Client: The target is N-acetylornithine carbamoyltransferase from Bacteroidota, possibly just one domain.

Target sequence: MVSLESATLHPLQSLTDVITISEALKTSPIQKPKPKIVLTWAPHVKPLPQCVANSFSQWMTAWNKADFVITHPEDYELSEAFTKGTTITHNQNEALKDADFVYVKNWSTFKDYGKIYESNPEWMLTNKKLTLTNNAKVMHCLPVRRNVELSDEILDGPHSIITQEAGNRVWAAQAVISEILKNNG

Starting minibinder: MKIEEIFIEFNRTLLDMLRNGVDPDEIYDRAREYLREIISKLNDEQREAFYAAFDFPSMAPLV

Structure prediction before any mutation:
Amino acid sequence: MVSLESATLHPLQSLTDVITISEALKTSPIQKPKPKIVLTWAPHVKPLPQCVANSFSQWMTAWNKADFVITHPEDYELSEAFTKGTTITHNQNEALKDADFVYVKNWSTFKDYGKIYESNPEWMLTNKKLTLTNNAKVMHCLPVRRNVELSDEILDGPHSIITQEAGNRVWAAQAVISEILKNNG
Amino acid sequence: MKIEEIFIEFNRTLLDMLRNGVDPDEIYDRAREYLREIISKLNDEQREAFYAAFDFPSMAPLV
Repeated sequence: MVSLESATLHPLQSLTDVITISEALKTSPIQKPKPKIVLTWAPHVKPLPQCVANSFSQWMTAWNKADFVITHPEDYELSEAFTKGTTITHNQNEALKDADFVYVKNWSTFKDYGKIYESNPEWMLTNKKLTLTNNAKVMHCLPVRRNVELSDEILDGPHSIITQEAGNRVWAAQAVISEILKNNG
Repeated sequence: MKIEEIFIEFNRTLLDMLRNGVDPDEIYDRAREYLREIISKLNDEQREAFYAAFDFPSMAPLV
């Protein structure tokens, strides 16, 4: 049985992520007409749903304010419905080159039948890989597995805007829930 | 109406604004109004299903 999370889009998360990127660009302007934003697959201890990655991809394409690139191992394709027209590469280092933002997420493949899950631990985001970027800001929708998806040094370091991202998600949810509770009286 | 259809319509509505160049902060404000309209039409059982599927309790410290 597929959970509702795996079967649905995540519009509040994706709206939050667009807001977070917009804020970061205002406080730390880049010298390009468009930021380069990379969605990178990351390892996890178990396969996770594709909905966050699909939703983020759809919103980046709709926003059309970025040079958006998706990178993942072979066989980890996201749904074409959300990624059509987007640059996709299986070479993470090539994708990370000159990136201004790196969005980190695990997701499962469609080809799980008869396949052993491969961890691909070399896909973990590290400070060494960030040296390829244009001093990129790092994002993750949480919860995150430290030293599995990305290193502690990144999560606790100056590249991470994950706390700001999480804060923006909380304020958005609180505003919606507060409005609902007020009207239910 | 099925909860999945509500999510699809909500997402489509917000994406249309984004595609038309509406500022993300304005889209956020309009999303609040749209959610209120959706929720006002749901009965109690539908509301609980909607909140669970939308993951509201895990996102809000007040819940």

Consultant: All structures and outcomes here are computed predictions, and real binding may differ.

Client: What does F7T+P24N do? The binder's Phe7 rests on target Thr8, and its Pro24 on target Val18.

Consultant: Predicted affinity falls, and the starting design remains the template. The variant has no reliable pose. Both new side chains are polar, so lost hydrophobic packing may be responsible.

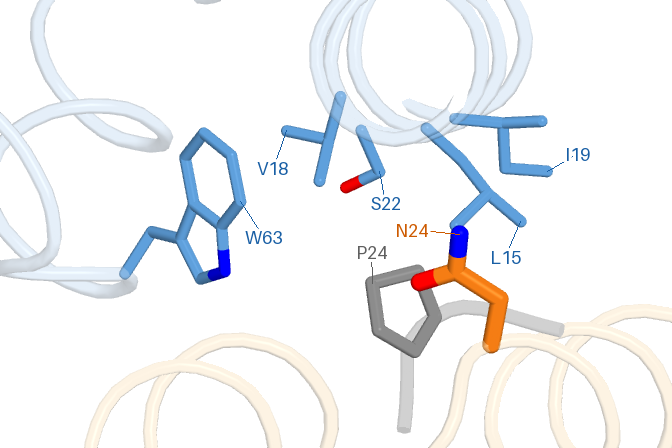
P24N near target Val18, with the variant laid onto the template's pose (old side chain gray, new orange, target residues blue). In every panel, a dashed line is a polar contact in that particular model; the text follows the consensus of the predictions, so the two can differ.

Client: And L14M+L35R+F56I? These binder residues touch target Trp59, Val176 and Ile177, respectively.

Consultant: This is expected to be a weaker binder, again without a dependable pose. Arginine may suit the nonpolar Val176 poorly, though the three effects cannot be separated.

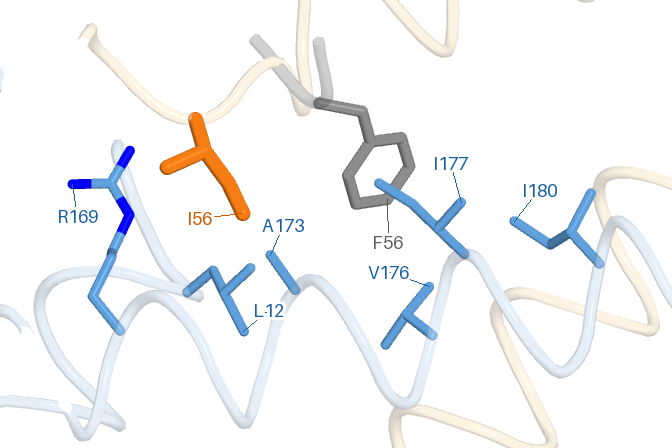
F56I near target Val176 and Ile177, with the variant laid onto the template's pose.

Client: In the binder's loop, Phe56 contacts target Ile177 and Met59 target Ala173. What about F56E+M59V?

Consultant: Predicted binding is essentially unchanged, so the template stays. The binder shifts, with Glu56 grazing target His10 and Val59 reaching target Leu48 and Pro143. The new packing may offset what is lost.

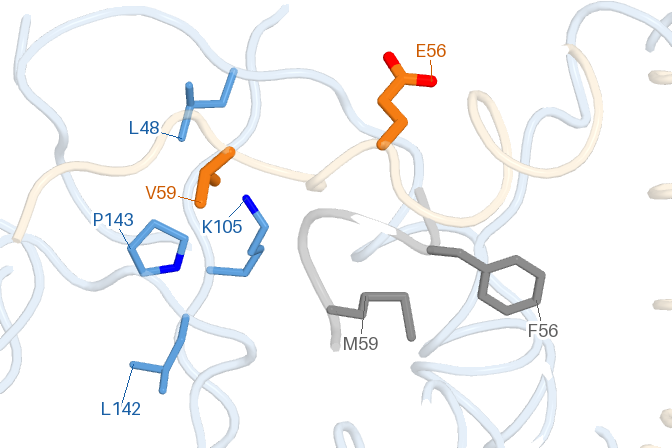
F56E+M59V near target Leu48 and Pro143, with the template laid onto the new pose.

Client: N11H? Binder Asn11 sits against target Pro11 and hydrogen-bonds to Gln58 and Trp59.

Consultant: The substitution is predicted to be deleterious. No trustworthy pose emerges, perhaps because a bulkier ring cannot reproduce the amide's hydrogen bonds.

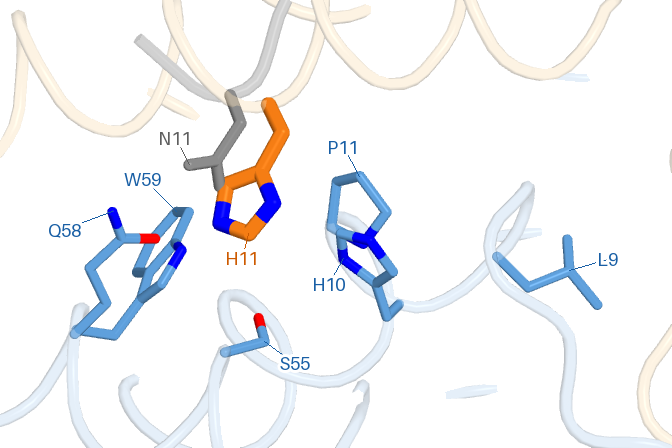
N11H beside target Pro11, Gln58 and Trp59.

Client: Binder Glu4 only brushes target Ala7. How does E4Y fare?

Consultant: Predicted affinity rises, and this becomes the template. Tyr4 lies against target Glu5, probably offering more surface while removing a negative charge near that acid. The binder also repositions, bringing its Phe7 onto target Pro11 and its Ala31 onto target Trp171.

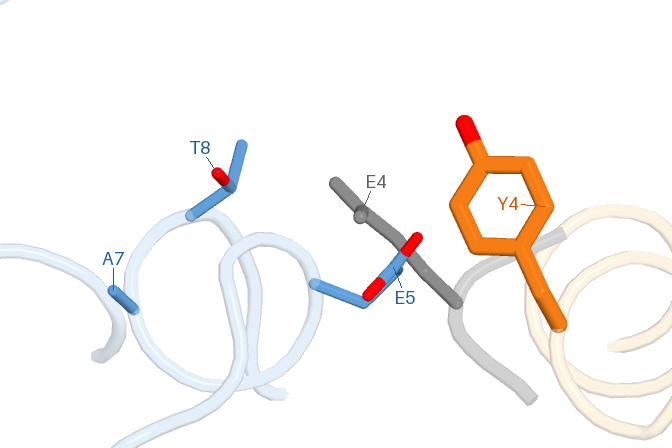
E4Y beside target Glu5 and Ala7.

Client: What about P24I+D25F+Y28R in the second helix? Pro24 now touches target Val18 and Trp63, Asp25 forms a salt bridge with target Lys26, and Tyr28 meets target Ile19 and Trp171.

Consultant: The variant is expected to be a much stronger binder and takes over as template. Ile24 covers target Leu15, Val18 and Ile19, Phe25 meets target Ile19 and Glu23, and Arg28 keeps the tyrosine's partners. Fuller coverage of this hydrophobic patch plausibly outweighs the lost salt bridge, although no single substitution can be credited.

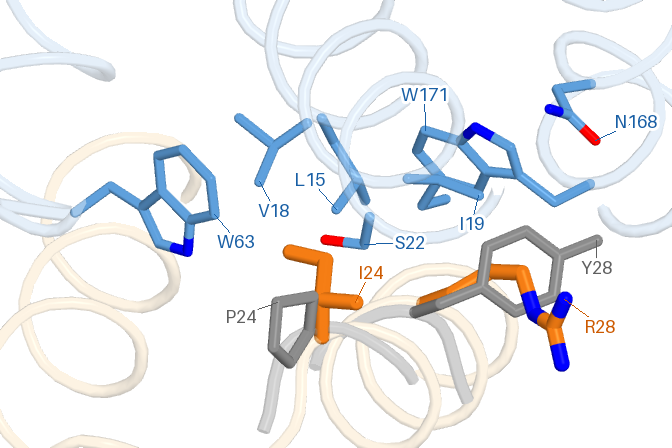
P24I and Y28R among target Leu15, Val18, Ile19 and Trp171.

Client: I8F+L15K+A31L? Binder Ile8 contacts target Glu5, binder Leu15 target Gln58 and Trp59, and binder Ala31 target Trp171.

Consultant: Predicted binding is reduced. Phe8 reaches target Leu9, Lys15 hydrogen-bonds to target Gln58, and Leu31 adds target Leu15. However, the pose moves and binder Ile24 and Phe25 each lose a hydrophobic partner, which may cancel those gains.

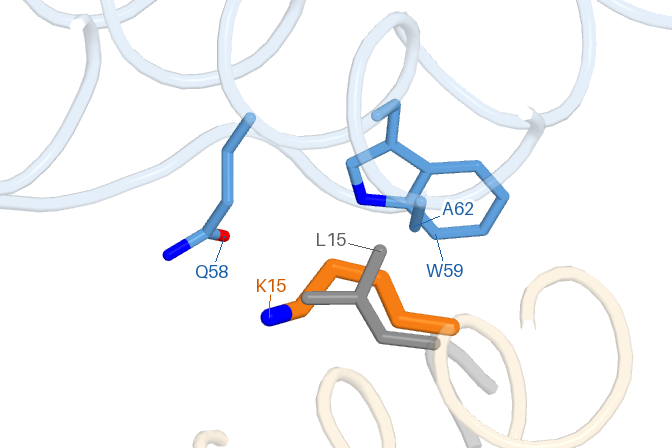
L15K beside target Gln58, Trp59 and Ala62.

Client: Binder Arg32 lies along target Trp171, Gln174 and Ala175, hydrogen-bonding to Gln174, while binder Ala49 has no lasting contact. What does R32M+A49V do?

Consultant: It is predicted to be neutral and is not kept. Met32 still packs against Trp171 and Gln174, and Val49 finds no steady partner. The hydrogen bond therefore seems dispensable.

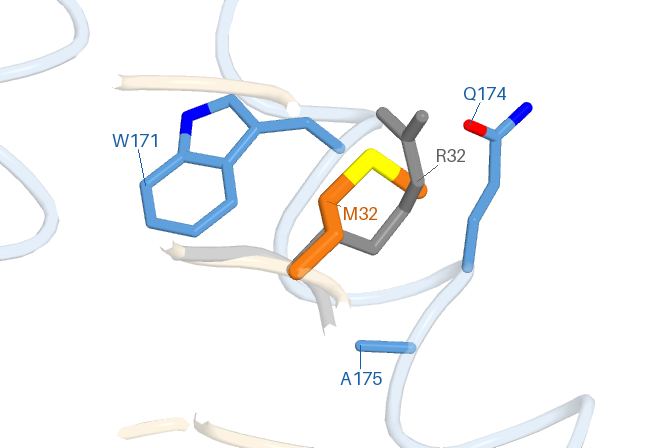
R32M beside target Trp171, Gln174 and Ala175.

Client: And R28H, where the binder's arginine meets target Ile19 and Trp171?

Consultant: That is computed to be unfavorable. His28 keeps both partners, but nearby binder Arg32 loses packing against target Gln174 and Ala175. Arginine's long, flexible chain may fit better, and its charge could favor the tryptophan ring.

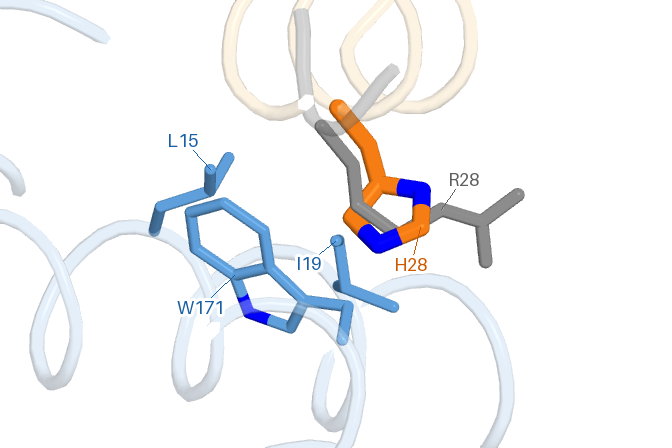
R28H beside target Ile19 and Trp171.

Client: R36K? Binder Arg36 touches target Ser178 and forms a salt bridge with Glu179, close to the like-charged Lys182.

Consultant: Predicted affinity holds level, and the template keeps arginine. Lys36 packs against target Ala175, Ser178 and Glu179 without the salt bridge, suggesting that this pairing adds little.

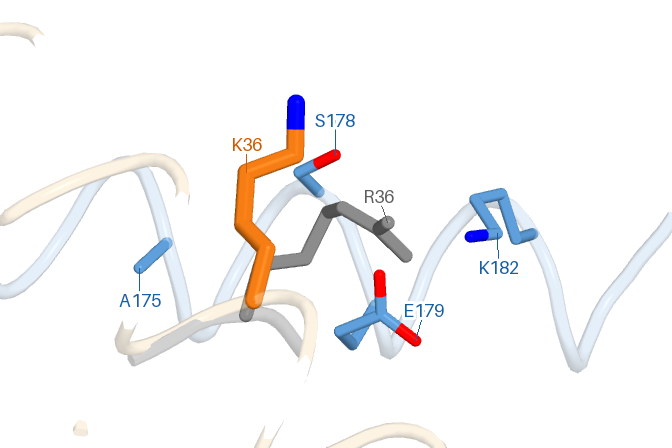
R36K near target Ser178, Glu179 and Lys182.

Client: How about I8N+L15V+R28Y? Binder Ile8 touches target Glu5, binder Leu15 target Gln58 and Trp59, and binder Arg28 target Ile19 and Trp171.

Consultant: A weaker binder is expected. Asn8 loses steady contact, and Val15 retains only Trp59. Tyr28 adds target Leu15, yet binder Arg32 loses the same packing as with histidine at 28. Either the smaller side chains or the ring could be responsible.

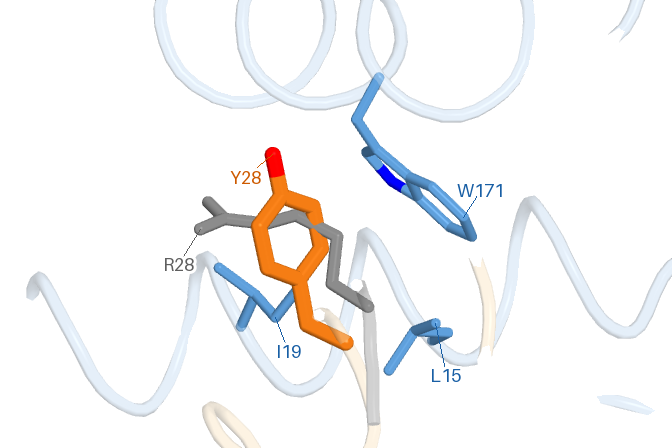
R28Y beside target Leu15, Ile19 and Trp171.

Client: Binder Leu35 nestles among target Leu12, Trp171, Ala172 and Ala175. What if it changes along with the leucine on target Gln58 and Trp59, in L15I+L35R?

Consultant: Predicted affinity falls sharply. Ile15 keeps its partners and adds target Ala62, but Arg35 retains only Trp171 and the binder shifts. A charge in this nonpolar site is the likelier cause, though it is not isolated.

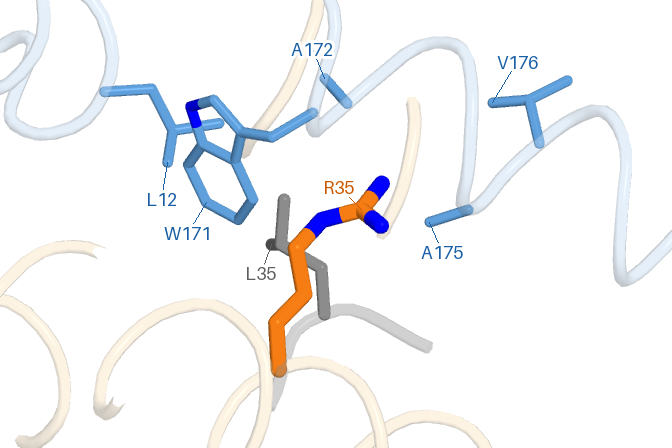
L35R among target Leu12, Trp171, Ala172 and Ala175.

Client: N11F+R32H+R36W? These binder residues hydrogen-bond to target Gln58 and Trp59, hydrogen-bond to target Gln174, and pair with target Glu179, respectively.

Consultant: The combination is predicted to be deleterious. Phe11 spreads over target Thr8, Pro11, Leu12 and Trp59, His32 meets Trp171 and Ala175, and Trp36 rests on Glu179. The polar links vanish and the pose moves. Since other replacements at 32 and 36 are tolerated, losing Asn11 may matter most.

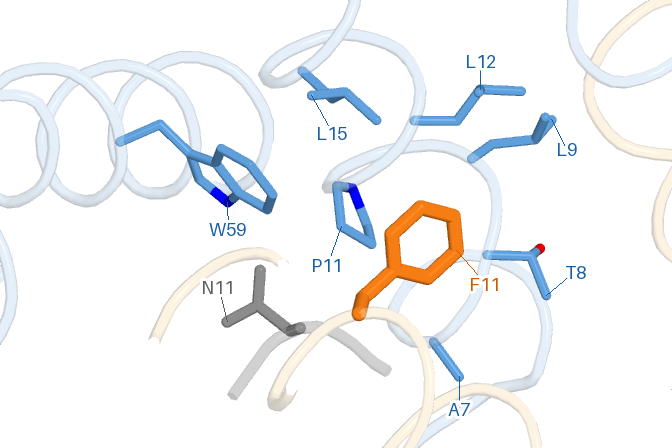
N11F among target Thr8, Pro11, Leu12 and Trp59.

Client: What of F7D+F10Y? Binder Phe7 covers target Glu5, Ser6, Leu9 and Pro11, and binder Phe10 covers target Pro11 and Leu12.

Consultant: Predicted binding is reduced. In a shifted pose, Tyr10 keeps both partners, while Asp7 touches Leu9 and hydrogen-bonds to the target's His10 backbone. That bond probably cannot replace a ring's broad packing.

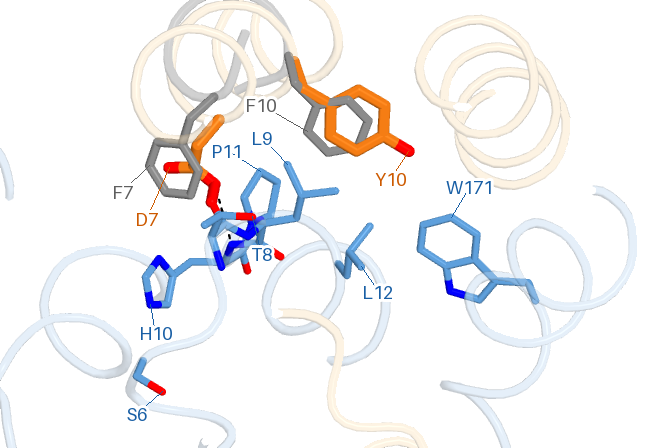
F7D+F10Y near target Leu9, His10, Pro11 and Leu12.

Client: L15F+F25L+R28T? Binder Leu15 meets target Gln58 and Trp59, while binder Phe25 and Arg28 share target Ile19 and reach Glu23 and Trp171, respectively.

Consultant: This is computed to be highly unfavorable, with no credible pose. Shorter side chains may uncover Ile19, and phenylalanine may crowd Trp59, but both explanations are tentative.

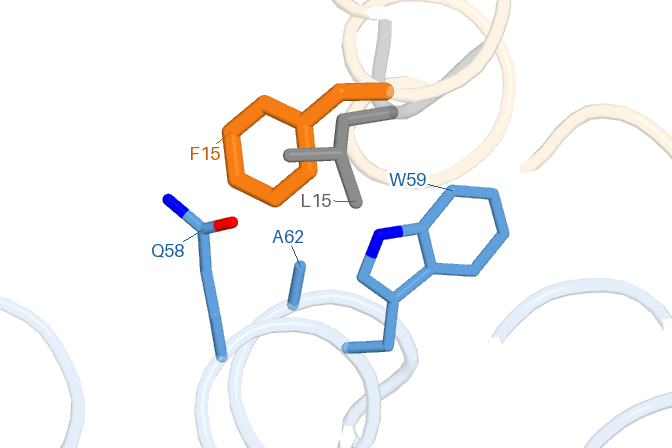
L15F beside target Gln58, Trp59 and Ala62.

Client: And L14M+L18A? Both binder leucines touch target Trp59, and Leu18 also reaches Ala62 and Trp63.

Consultant: Predicted binding is improved, making this the template. Met14 holds Trp59, and Ala18 keeps Trp59 and Ala62. Binder Ile24 now reaches Trp59, and binder Arg19 gains a backbone hydrogen bond with Ala62, although binder Asn11 loses its bond to Trp59. Less bulk may let the helix settle closer. L14M also appears in an earlier unfavorable variant, so its own contribution is unclear.

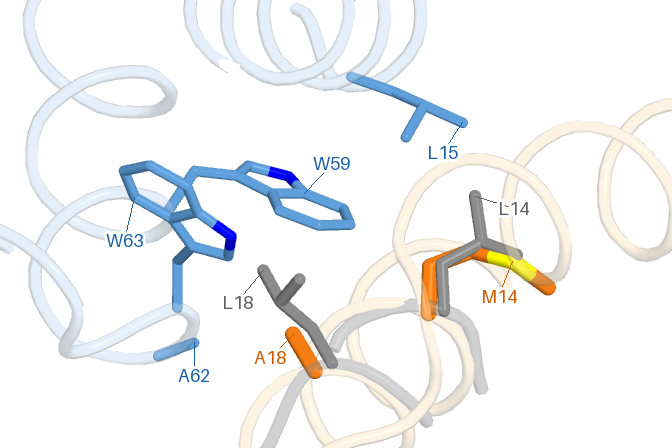
L14M+L18A beside target Trp59, Ala62 and Trp63.

Client: In the binder's loop, Asp55 hydrogen-bonds to target His10, and Ser58 has a backbone hydrogen bond with target Arg169. What does D55G+S58L do?

Consultant: A much weaker binder is expected. Gly55 scarcely reaches Arg169, and Leu58 lies on target Ala173. Both polar anchors disappear, and glycine may loosen the loop further.

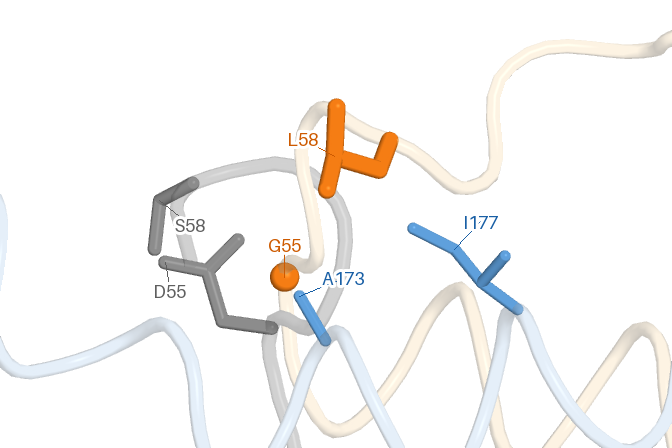
D55G+S58L near target Ala173 and Ile177, with the template laid onto the new pose.

Client: Y4H+L35Y? Binder Tyr4 rests on target Glu5, and binder Leu35 now on target Trp171.

Consultant: Predicted affinity falls. His4 adds a hydrogen bond to Glu5, while Tyr35 trades Trp171 for target Ala172, Ala175 and Val176. Binder Phe56 loses target Leu12, hinting that the larger ring at 35 disturbs its neighbors, though the contacts do not settle it.

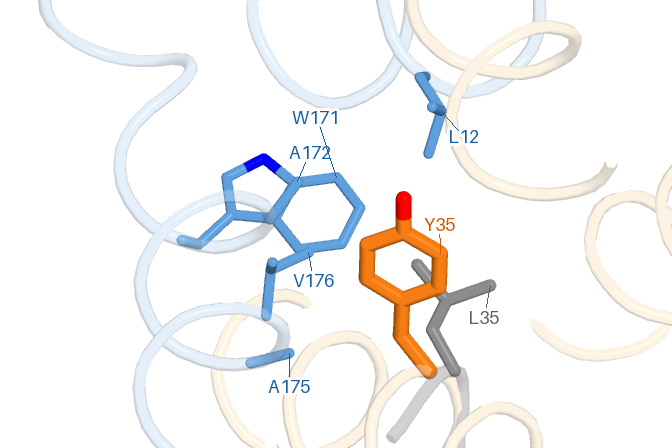
L35Y among target Trp171, Ala172, Ala175 and Val176.

Client: Which design comes out best?

Consultant: The one carrying E4Y+L14M+L18A+P24I+D25F+Y28R. It has a confidently modelled interface and is expected to be a much stronger binder than the start.

Final sequence: MKIYEIFIEFNRTMLDMARNGVDIFEIRDRAREYLREIISKLNDEQREAFYAAFDFPSMAPLV

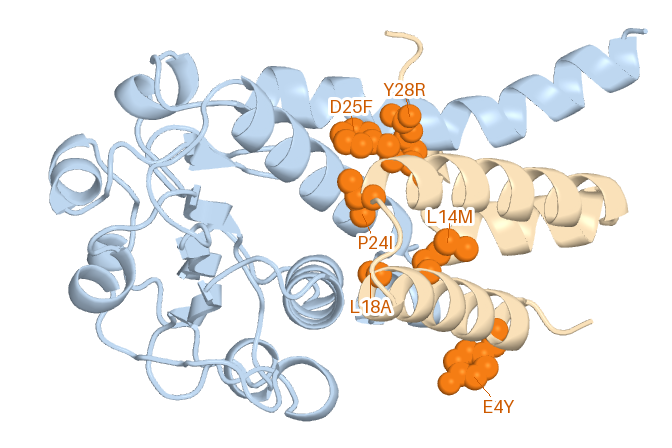
The final complex, with the target pale blue, the binder pale orange and side chains that differ from the start as orange spheres.

Client: So what does this target want from a binder?

Consultant: The predictions favor broad hydrophobic coverage with a few polar anchors. On the binder's first helix, that means Tyr4 against target Glu5, Phe7 and Phe10 over target Pro11, and Asn11 bonded to target Gln58. Met14, Leu15 and a small Ala18 fit around target Trp59.

On the second helix, they favor Ile24 and Phe25 around target Ile19, with Arg28 and Leu35 against target Trp171. Binder positions 32 and 36 tolerate other long, flexible side chains. In the loop, Asp55 and Ser58 hold target His10 and Arg169.

The predictions argue against rings at binder positions 11 and 28, polar residues at 7, charge or extra bulk at 35, and removing the loop's anchors. Only the histidines at 11 and 28 are judged alone, so the other warnings are less certain.